The target is the essential recombination function protein, possibly represented here by a single domain. Its site combines a helical surface, rich in charged side chains but with some hydrophobic ones, with neighbouring strands and loops. The binder is a 124-residue nanobody, numbered sequentially rather than by an antibody scheme. Every structure and outcome described here is computed, and none has been measured.

Target sequence: MSNYKFKTTNIRGKQYVEVNERIKFFRQEEQYKNWGIHTEFPMLNEVECLCRASIVDSDGHTVAVGHAHEVRTASNINKTSYVENCETSAVGRALAMLGIGIDTSIASANEVETAIAQSEQPRDTKPSSPAKKAGNVKEEVSIMDKAVDYLKKSSDRSKAYDLVISKYGSELSEKQKAGLKKFVK

Starting nanobody: QVQLVESGGGLVQAGDSLTLSCAASGRTGSINSMGWFRQHPGKEREFVASIRRTLSLTYYADSVKGRFTISRDDVKNMVYLQMNSLKPEDTAVYYCAASWGLGGRIEDSDDNYWGQGTQVTVSS

Predicted structure:
């Protein structure tokens, strides 16, 4: 294990490594000096993209692969940056397969932030009237995202739902509460 | 171990055009984005434009959109900034930047490679 100290981002009390920190390490390490990060987009259109990231050693052999899929309308950030997010996620996953920057989590900070941003996006694919300016995904984790994460991790989701409503109910809409109830099976 | 050398700065009149160039040399294979920042006297450096290797995606500050165009030549490891319709407010030292990181536009970071800067002066 390397002595390199990865910078981390605190998300919901846990430390996550950003993909660019993984890339920084990869580029600084002598063992990877002549290795490459290659990306390609087997599917790319105005709706969605798939990215395949390959880590290639000095002999041209692929030694790790990461994949990502992003839908343009899945979050406000994706509306302007779904290609960029897709590439970042795919590269982060490929580097994680080499064991880079995973001491705290296999998931990168970027993947966690993307999942949170997508959970904040209303699940309504019907084209609405022309939207006002594209909304900014705030850097802070939303109450809805905290609630979803808590429910997904709980062994008793019915009890977890009641606790979430007790703690955050005044800050959640009726639609949000109904959405949370769908995780209680 | 990337070196960036800017050229093309100078004194011009408002309304004129100017092209800045930046040549990258050394271990350029690690560079994912190149671009330009500028610094007005007494102010912090601000983003102007950048271009990614991936799909040649481009990014512009609102203040230069429609007037400035960034482009690149991957074979020569060059990036160009075409500046049209220059205004006195465009007067600044322009810095070439190169980044190994992913994401959208280049972030202002000490981890970037930086050029020495070239002066652009736009007189009214």
């Amino acid at each position: 294990m390397s002595n390199y100290k990865f910078k981390t981002t605190n998300i919901r009390g846990k430390q996550y490594v950003e993909v660019n920190e993984r890339i920084k390490f990869f580029r600084q390490e002598e063992q990877y000096k002549n290795w490459g990060i290659h990306t390609e987009f087997p599917m790319l259109n105005e709706v969605e993209c798939l990215c395949r990231a390959s880590i290639v050693d000095s002999d041209g052999h692929t030694v790790a692969v990461g994949h990502a899929h992003e839908v343009r309308t899945a979050s406000n950030i994706n509306k302007t940056s779904y290609v960029e997010n897709c590439e970042t996620s795919a590269v982060g996953r490929a580097l994680a397969m080499l064991g880079i920057g995973i001491d705290t989590s296999i998931a990168s900070a970027n993947e966690v932030e993307t999942a949170i941003a997508q959970s904040e996006q209303p699940r309504d694919t019907k084209p609405s009237s022309p939207a006002k300016k594209a909304g900014n995904v705030k850097e802070e984790v939303s109450i809805m995202d905290k609630a979803v994460d808590y429910l997904k991790k709980s062994s008793d989701r019915s009890k977890a739902y009641d606790l979430v409503i007790s703690k955050y109910g005044s800050e959640l809409s009726e639609k949000q509460k109904a959405g949370l109830k769908k995780f209680v099976k | 171990q990337v070196q960036l050398v800017e050229s093309g700065g100078g004194l011009v009149q408002a309304g004129d055009s100017l092209t800045l160039s930046c040549a990258a040399s050394g271990r350029t294979g690690s560079i994912n984005s190149m671009g330009w920042f500028r610094q007005h006297p007494g102010k912090e450096r601000e983003f102007v434009a950048s271009i990614r290797r991936t799909l040649s995606l481009t990014y512009y500050a609102d203040s230069v959109k429609g007037r400035f165009t960034i482009s690149r030549d991957d074979v020569k490891n060059m990036v160009y900034l075409q500046m049209n319709s220059l205004k006195p407010e465009d007067t600044a030292v322009y810095y070439c930047a190169a980044s190994w990181g992913l994401g959208g536009r280049i972030e202002d970071s000490d981890d970037n490679y930086w050029g020495q800067g070239t002066q652009v002066t736009v007189s009214s």

At the outset, the binder's CDR3 lies against the target's helical residues Asn20, Ile23, Lys24, Glu87 and Val91. CDR2 meets the target's Glu84, Glu87, Phe41 and Leu44, while CDR1 approaches its Arg27 and Lys33. Each candidate is made from, and compared with, the working design, meaning the best so far. All mutations are in the binder.

The first candidate, S30N/L102R/G104W, is a far poorer predicted binder. Before, Ser30 in CDR1 rests on the target's Arg27, and Gly104 in CDR3 grazes its Glu84. Leu102, also in CDR3, packs against the target's Ile23, Glu87 and Val91 and hydrogen-bonds through its backbone to Asn20. The mutant has no reliable pose. A charge in a partly hydrophobic spot or a bulky ring replacing glycine could be responsible, but the effects cannot be separated.

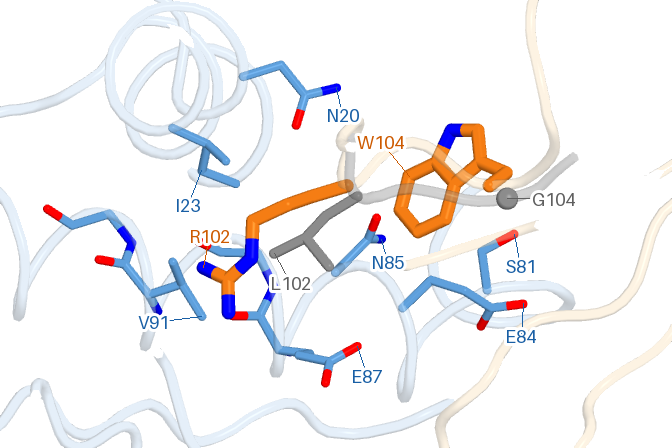
L102R and G104W laid onto the earlier pose near the target's Ile23, Glu84, Glu87 and Val91, with old side chains gray, new ones orange and target residues blue. In every panel, a dashed line is a polar contact in that particular model; only those that persist from model to model count as bonds in the text.

With S30Q, predicted affinity rises. Glutamine packs on the target's Arg27 just as serine does, so the contacts offer no clear explanation, although the longer side chain may cover more of the arginine. The working design now carries Gln30.

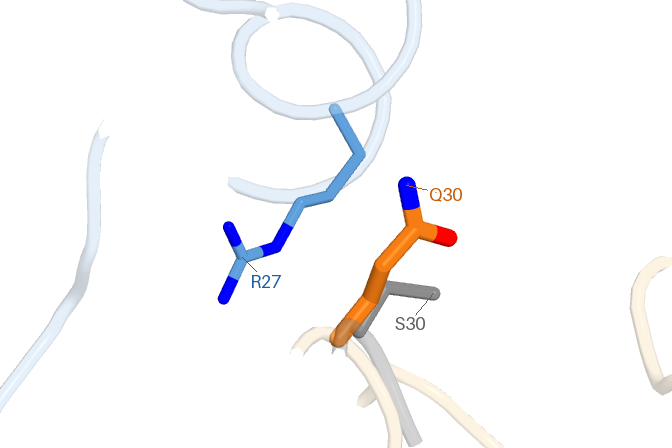
S30Q beside the target's Arg27.

G104D makes a much poorer predicted binder. The glycine only brushes the target's Glu84, and with aspartate the complex cannot be placed with confidence. Repulsion between the carboxylates is plausible, as is a need for glycine's small size or flexibility.

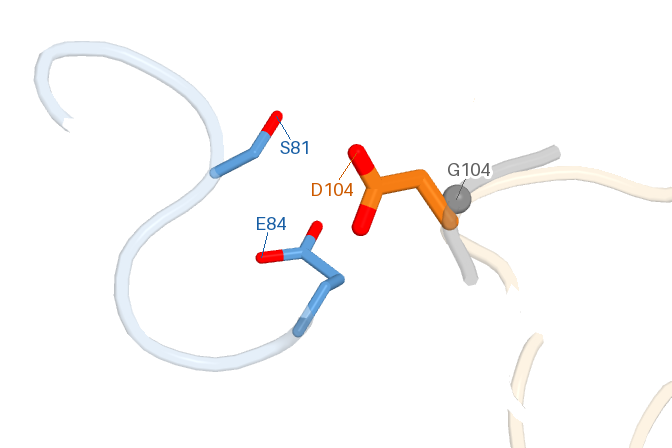
G104D overlaid on the earlier pose, near the target's Ser81 and Glu84.

Predicted affinity falls sharply with D111F. Asp111 in CDR3 forms a salt bridge with the target's Lys24, which phenylalanine cannot do, and no dependable pose emerges. This suggests that the charge pair helps hold the loop on the target.

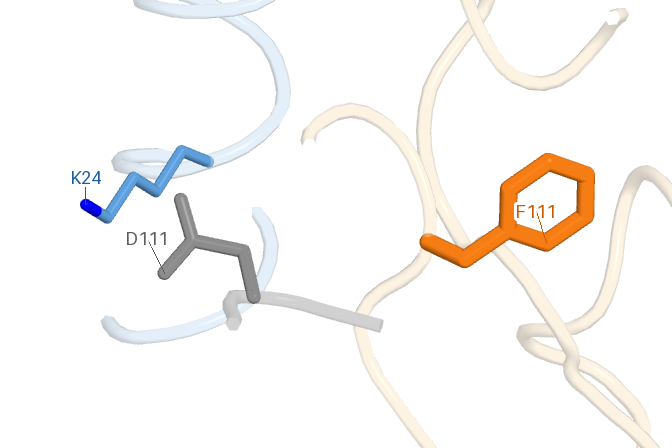
D111F overlaid on the earlier pose, beside the target's Lys24.

G29W gives a better predicted binder. Gly29 in CDR1 has no consistent target contact, whereas tryptophan hydrogen-bonds to the backbone of the target's Lys33 and packs on Asn34. Its broad ring, which carries a hydrogen-bond donor, seems well suited to this loop. The binder's Arg27 loses its own hydrogen bond to that backbone, and its Tyr59 stops packing on the target's Glu84, but the trade appears worthwhile. Trp29 joins Gln30 in the working design.

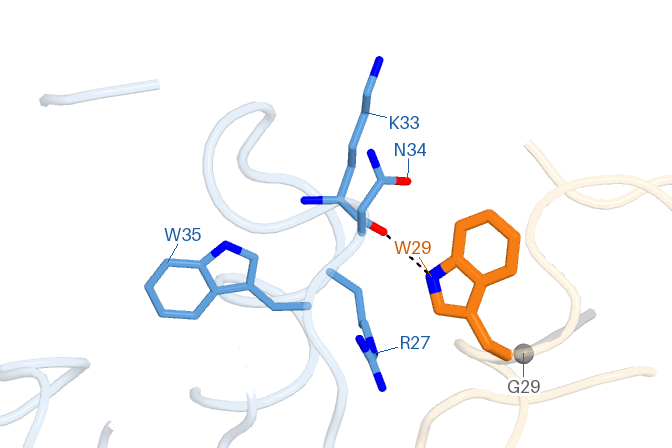
G29W with the target's Arg27, Lys33, Asn34 and Trp35.

L102F leaves predicted affinity essentially unchanged. Phenylalanine keeps leucine's backbone hydrogen bond and packing partners and also reaches the target's Ile37, while the binder's Thr54 gains a hydrogen bond to the target's Thr39. There is evidently room for a larger hydrophobic group, but the added contacts bring no clear benefit, so leucine stays.

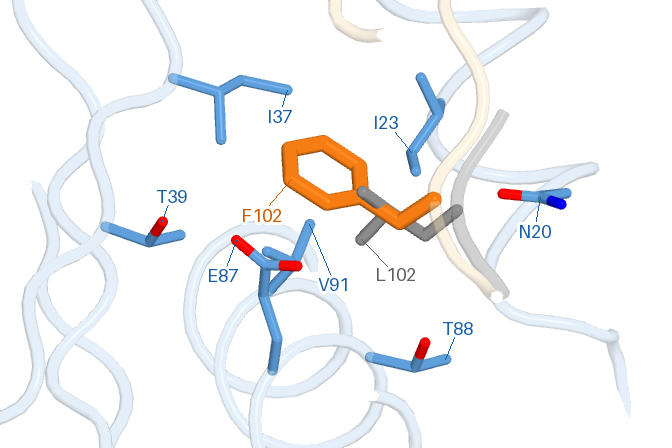
L102F among the target's Asn20, Ile23, Ile37, Glu87 and Val91.

For L102Q, predicted affinity drops steeply. Glutamine retains the backbone bond to the target's Asn20, packs on Ile23, Glu87 and Val91, and even adds Thr88. The likely problem is chemical: an amide placed against hydrophobic side chains gives up hydrogen bonds to water with little compensation.

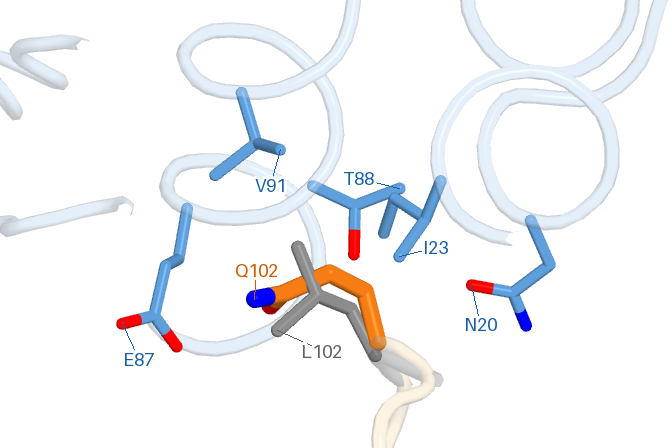
L102Q among the target's Asn20, Ile23, Glu87, Thr88 and Val91.

L102H is a far poorer predicted binder. Histidine preserves the backbone bond and the packing on the target's Ile23 and Glu87, but loses Val91. Since phenylalanine is tolerated, polarity is a likelier cause than ring shape.

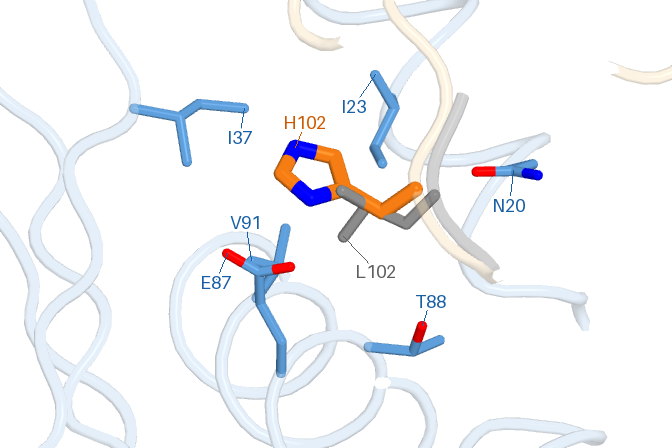
L102H with the target's Asn20, Ile23, Glu87 and Val91.

D110E makes no appreciable difference to predicted affinity. Neither aspartate nor glutamate at this CDR3 position touches the target consistently, and the charge is conserved. The working design keeps Asp110.

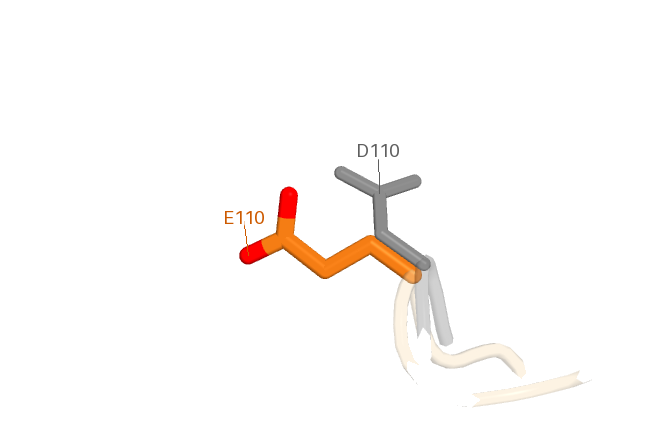
D110E, with no target residue near enough to be drawn.

With L57K/G101N/D111Q, predicted affinity falls a long way. In the working design, Leu57 in CDR2 packs on the target's Glu84, Gly101 in CDR3 grazes its Asn20, and Asp111 both packs and pairs with its Lys24. The mutant's pose is too uncertain to read. Losing the Asp111 charge would fit the D111F result, though either of the other mutations may contribute.

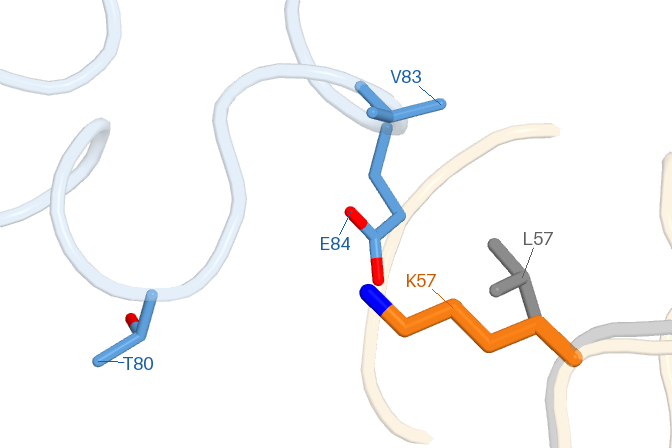
L57K overlaid on the earlier pose, near the target's Thr80, Val83 and Glu84.

Y59G yields a much poorer predicted binder. Tyr59 in CDR2 hydrogen-bonds to the target's Glu84, and glycine leaves the complex without a convincing pose. The loss may reflect the missing hydroxyl, the missing support from the ring, or a more flexible backbone.

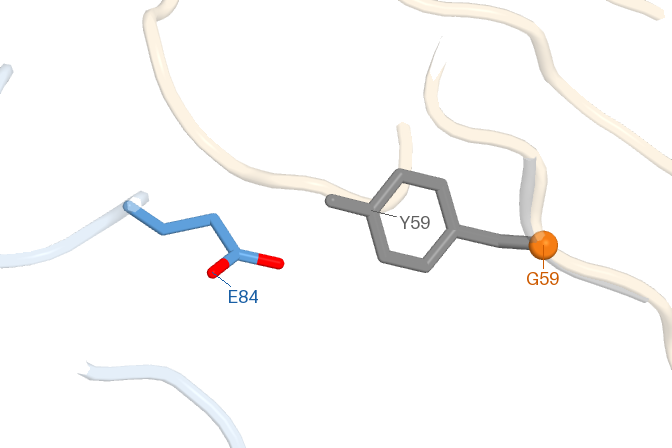
Y59G overlaid on the earlier pose, beside the target's Glu84.

Predicted affinity falls heavily with L55I. Leu55 in CDR2 packs on the target's Leu44, and its isomer produces no trustworthy pose. The contacts do not explain so large an effect. Isoleucine branches closer to the backbone, which might disturb the loop or its fit.

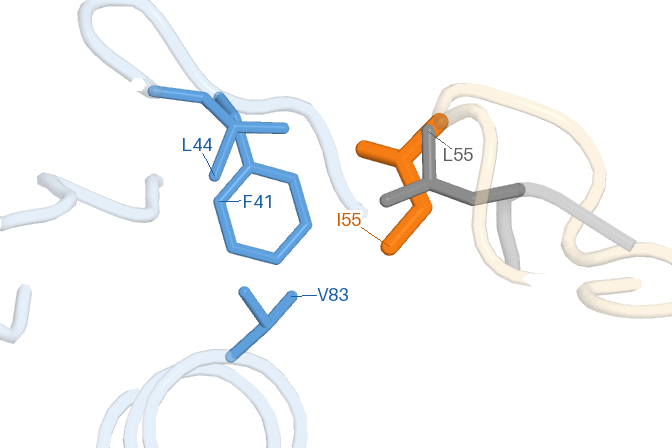
L55I near the target's Phe41, Leu44 and Val83.

L102P makes a far poorer predicted binder. Leucine's hydrophobic packing and backbone bond to the target's Asn20 give way to an unresolved pose. Proline is nonpolar, but it is short, lacks a backbone NH and restricts the chain, any of which could upset this arrangement.

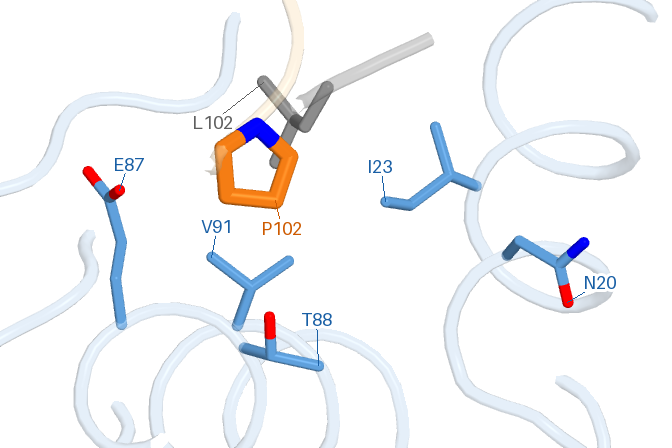
L102P with the target's Asn20, Ile23, Glu87 and Val91.

For T54Y/L57S/G103H, predicted affinity is greatly reduced. Thr54 in CDR2 normally packs on the target's Phe41 and Glu87 and hydrogen-bonds to the latter. Leu57 lies on the target's Glu84, and Gly103 in CDR3 skims its Glu84 and Thr88. No reliable pose remains. Crowding by the new rings and lost leucine packing are both possible, and no single mutation can be blamed.

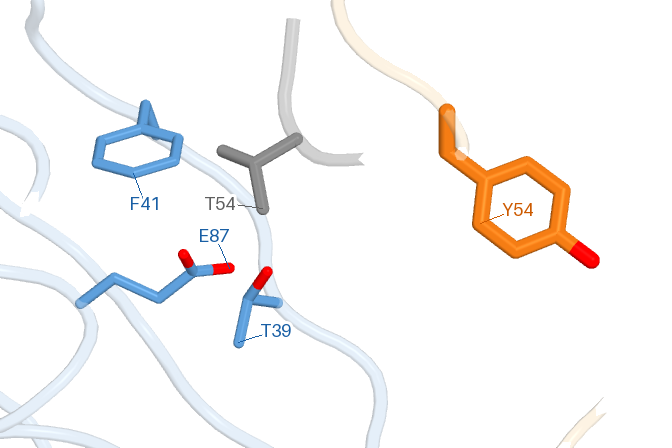
T54Y overlaid on the earlier pose, near the target's Thr39, Phe41 and Glu87.

L102I is about as good a predicted binder as the working design. The pose shifts, yet isoleucine keeps the backbone bond to the target's Asn20 and the packing on Ile23, Glu87 and Val91, adding Thr88. Glutamine has these same partners and fares much worse, which strengthens the inference that hydrophobicity matters here. Leu102 is retained.

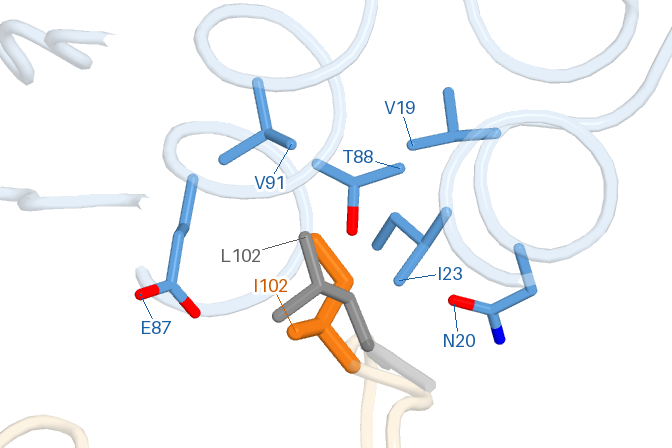
L102I with the old binder laid onto the new pose, among the target's Asn20, Ile23, Glu87, Thr88 and Val91.

Q30S/G101Y/I106L raises predicted affinity. Gln30 by now hydrogen-bonds to the backbone of the target's Lys33, and the restored serine gives this up while still packing on the target's Arg27. Where Gly101 hardly touches the target's Asn20, tyrosine packs on both Asn20 and Lys24. Position 106 in CDR3 has no steady target contact with either side chain.

Elsewhere, the binder's Arg27 hydrogen-bonds to the backbones of the target's Arg27 and Lys33, and its nearby like charge is now that arginine instead of the lysine. The binder's Arg52 loses its salt bridge with the target's Glu87. The new tyrosine packing is an attractive explanation for the gain, but it is never tested alone. All three mutations enter the working design.

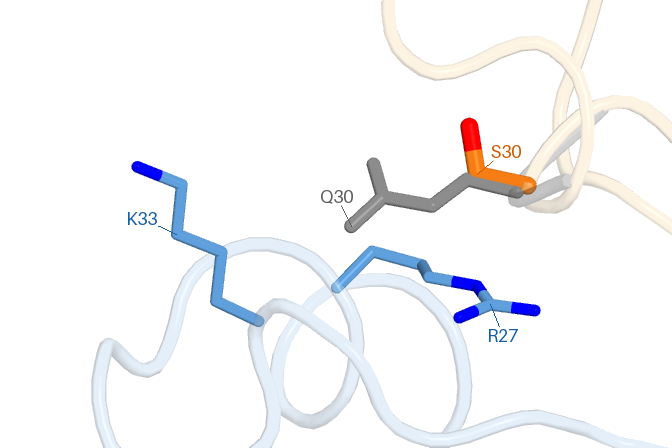
Q30S near the target's Arg27 and Lys33.

L55R is a much poorer predicted binder. Arginine packs on the target's Phe41 and Leu44, as leucine does at this stage, but probably pays a price for bringing a charge to that hydrophobic patch. The binder's Arg52 regains packing on the target's Glu84 and its salt bridge with Glu87, without rescuing the result. Together with L55I, this suggests that both shape and hydrophobicity count.

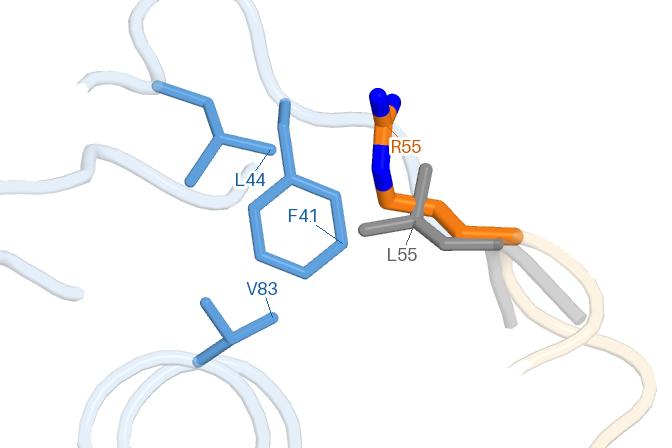
L55R beside the target's Phe41, Leu44 and Val83.

With L57N, predicted affinity falls substantially. Leucine packs on the target's Glu84, while asparagine makes only glancing contact. The binder's Arg52 gains packing on Glu84 and salt bridges to both Glu84 and Glu87, yet these apparently cannot compensate. Glutamate has a hydrocarbon stem, and leucine may serve by covering it.

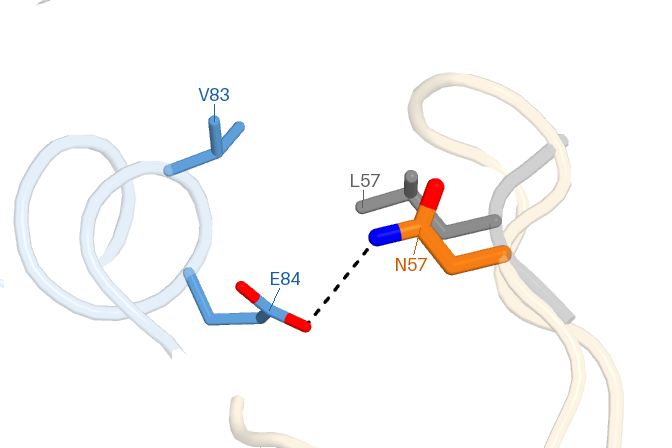
L57N near the target's Val83 and Glu84.

The best design overall comes from the Q30S/G101Y/I106L candidate. It differs from the start by G29W/G101Y/I106L, since position 30 has returned to serine. It is a far better predicted binder than the starting nanobody, with a confidently modelled interface.

Final nanobody: QVQLVESGGGLVQAGDSLTLSCAASGRTWSINSMGWFRQHPGKEREFVASIRRTLSLTYYADSVKGRFTISRDDVKNMVYLQMNSLKPEDTAVYYCAASWYLGGRLEDSDDNYWGQGTQVTVSS

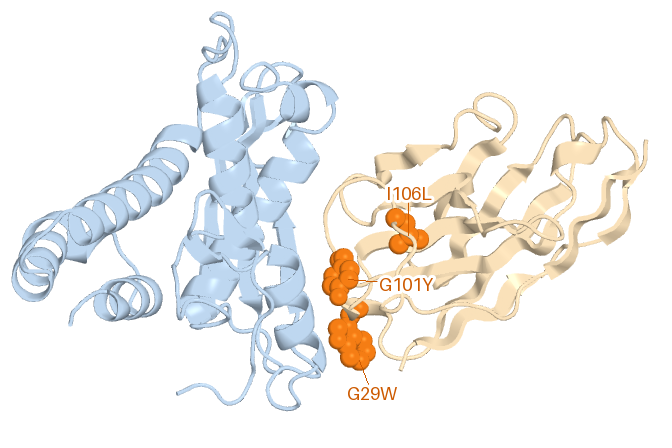
The final complex, with the target pale blue, the binder pale orange and side chains that differ from the start as orange spheres.

The predictions favor a sizeable hydrophobic side chain at binder position 102, against the target's Ile23 and Val91, with its backbone free to bond to Asn20. Leucine, isoleucine and phenylalanine all serve. Nearby, they favor the binder's Asp111 paired with the target's Lys24, and glycine at 104. The binder's Trp100 and Tyr101 also pack on that lysine, though neither contribution is isolated.

In CDR2, the modelled interface prefers Leu55 on the target's Phe41 and Leu44, and Leu57 and Tyr59 on its Glu84, while Thr54 supplies a hydrogen bond to its Glu87. In CDR1, it rewards Trp29 against the target's Lys33 and Asn34. The predictions argue against polar side chains at 55, 57 or 102, isoleucine at 55, proline at 102, aspartate at 104, and removing the Tyr59 ring or the Asp111 charge. Extra contacts, even salt bridges, are not expected to make up for a side chain that suits its surroundings poorly.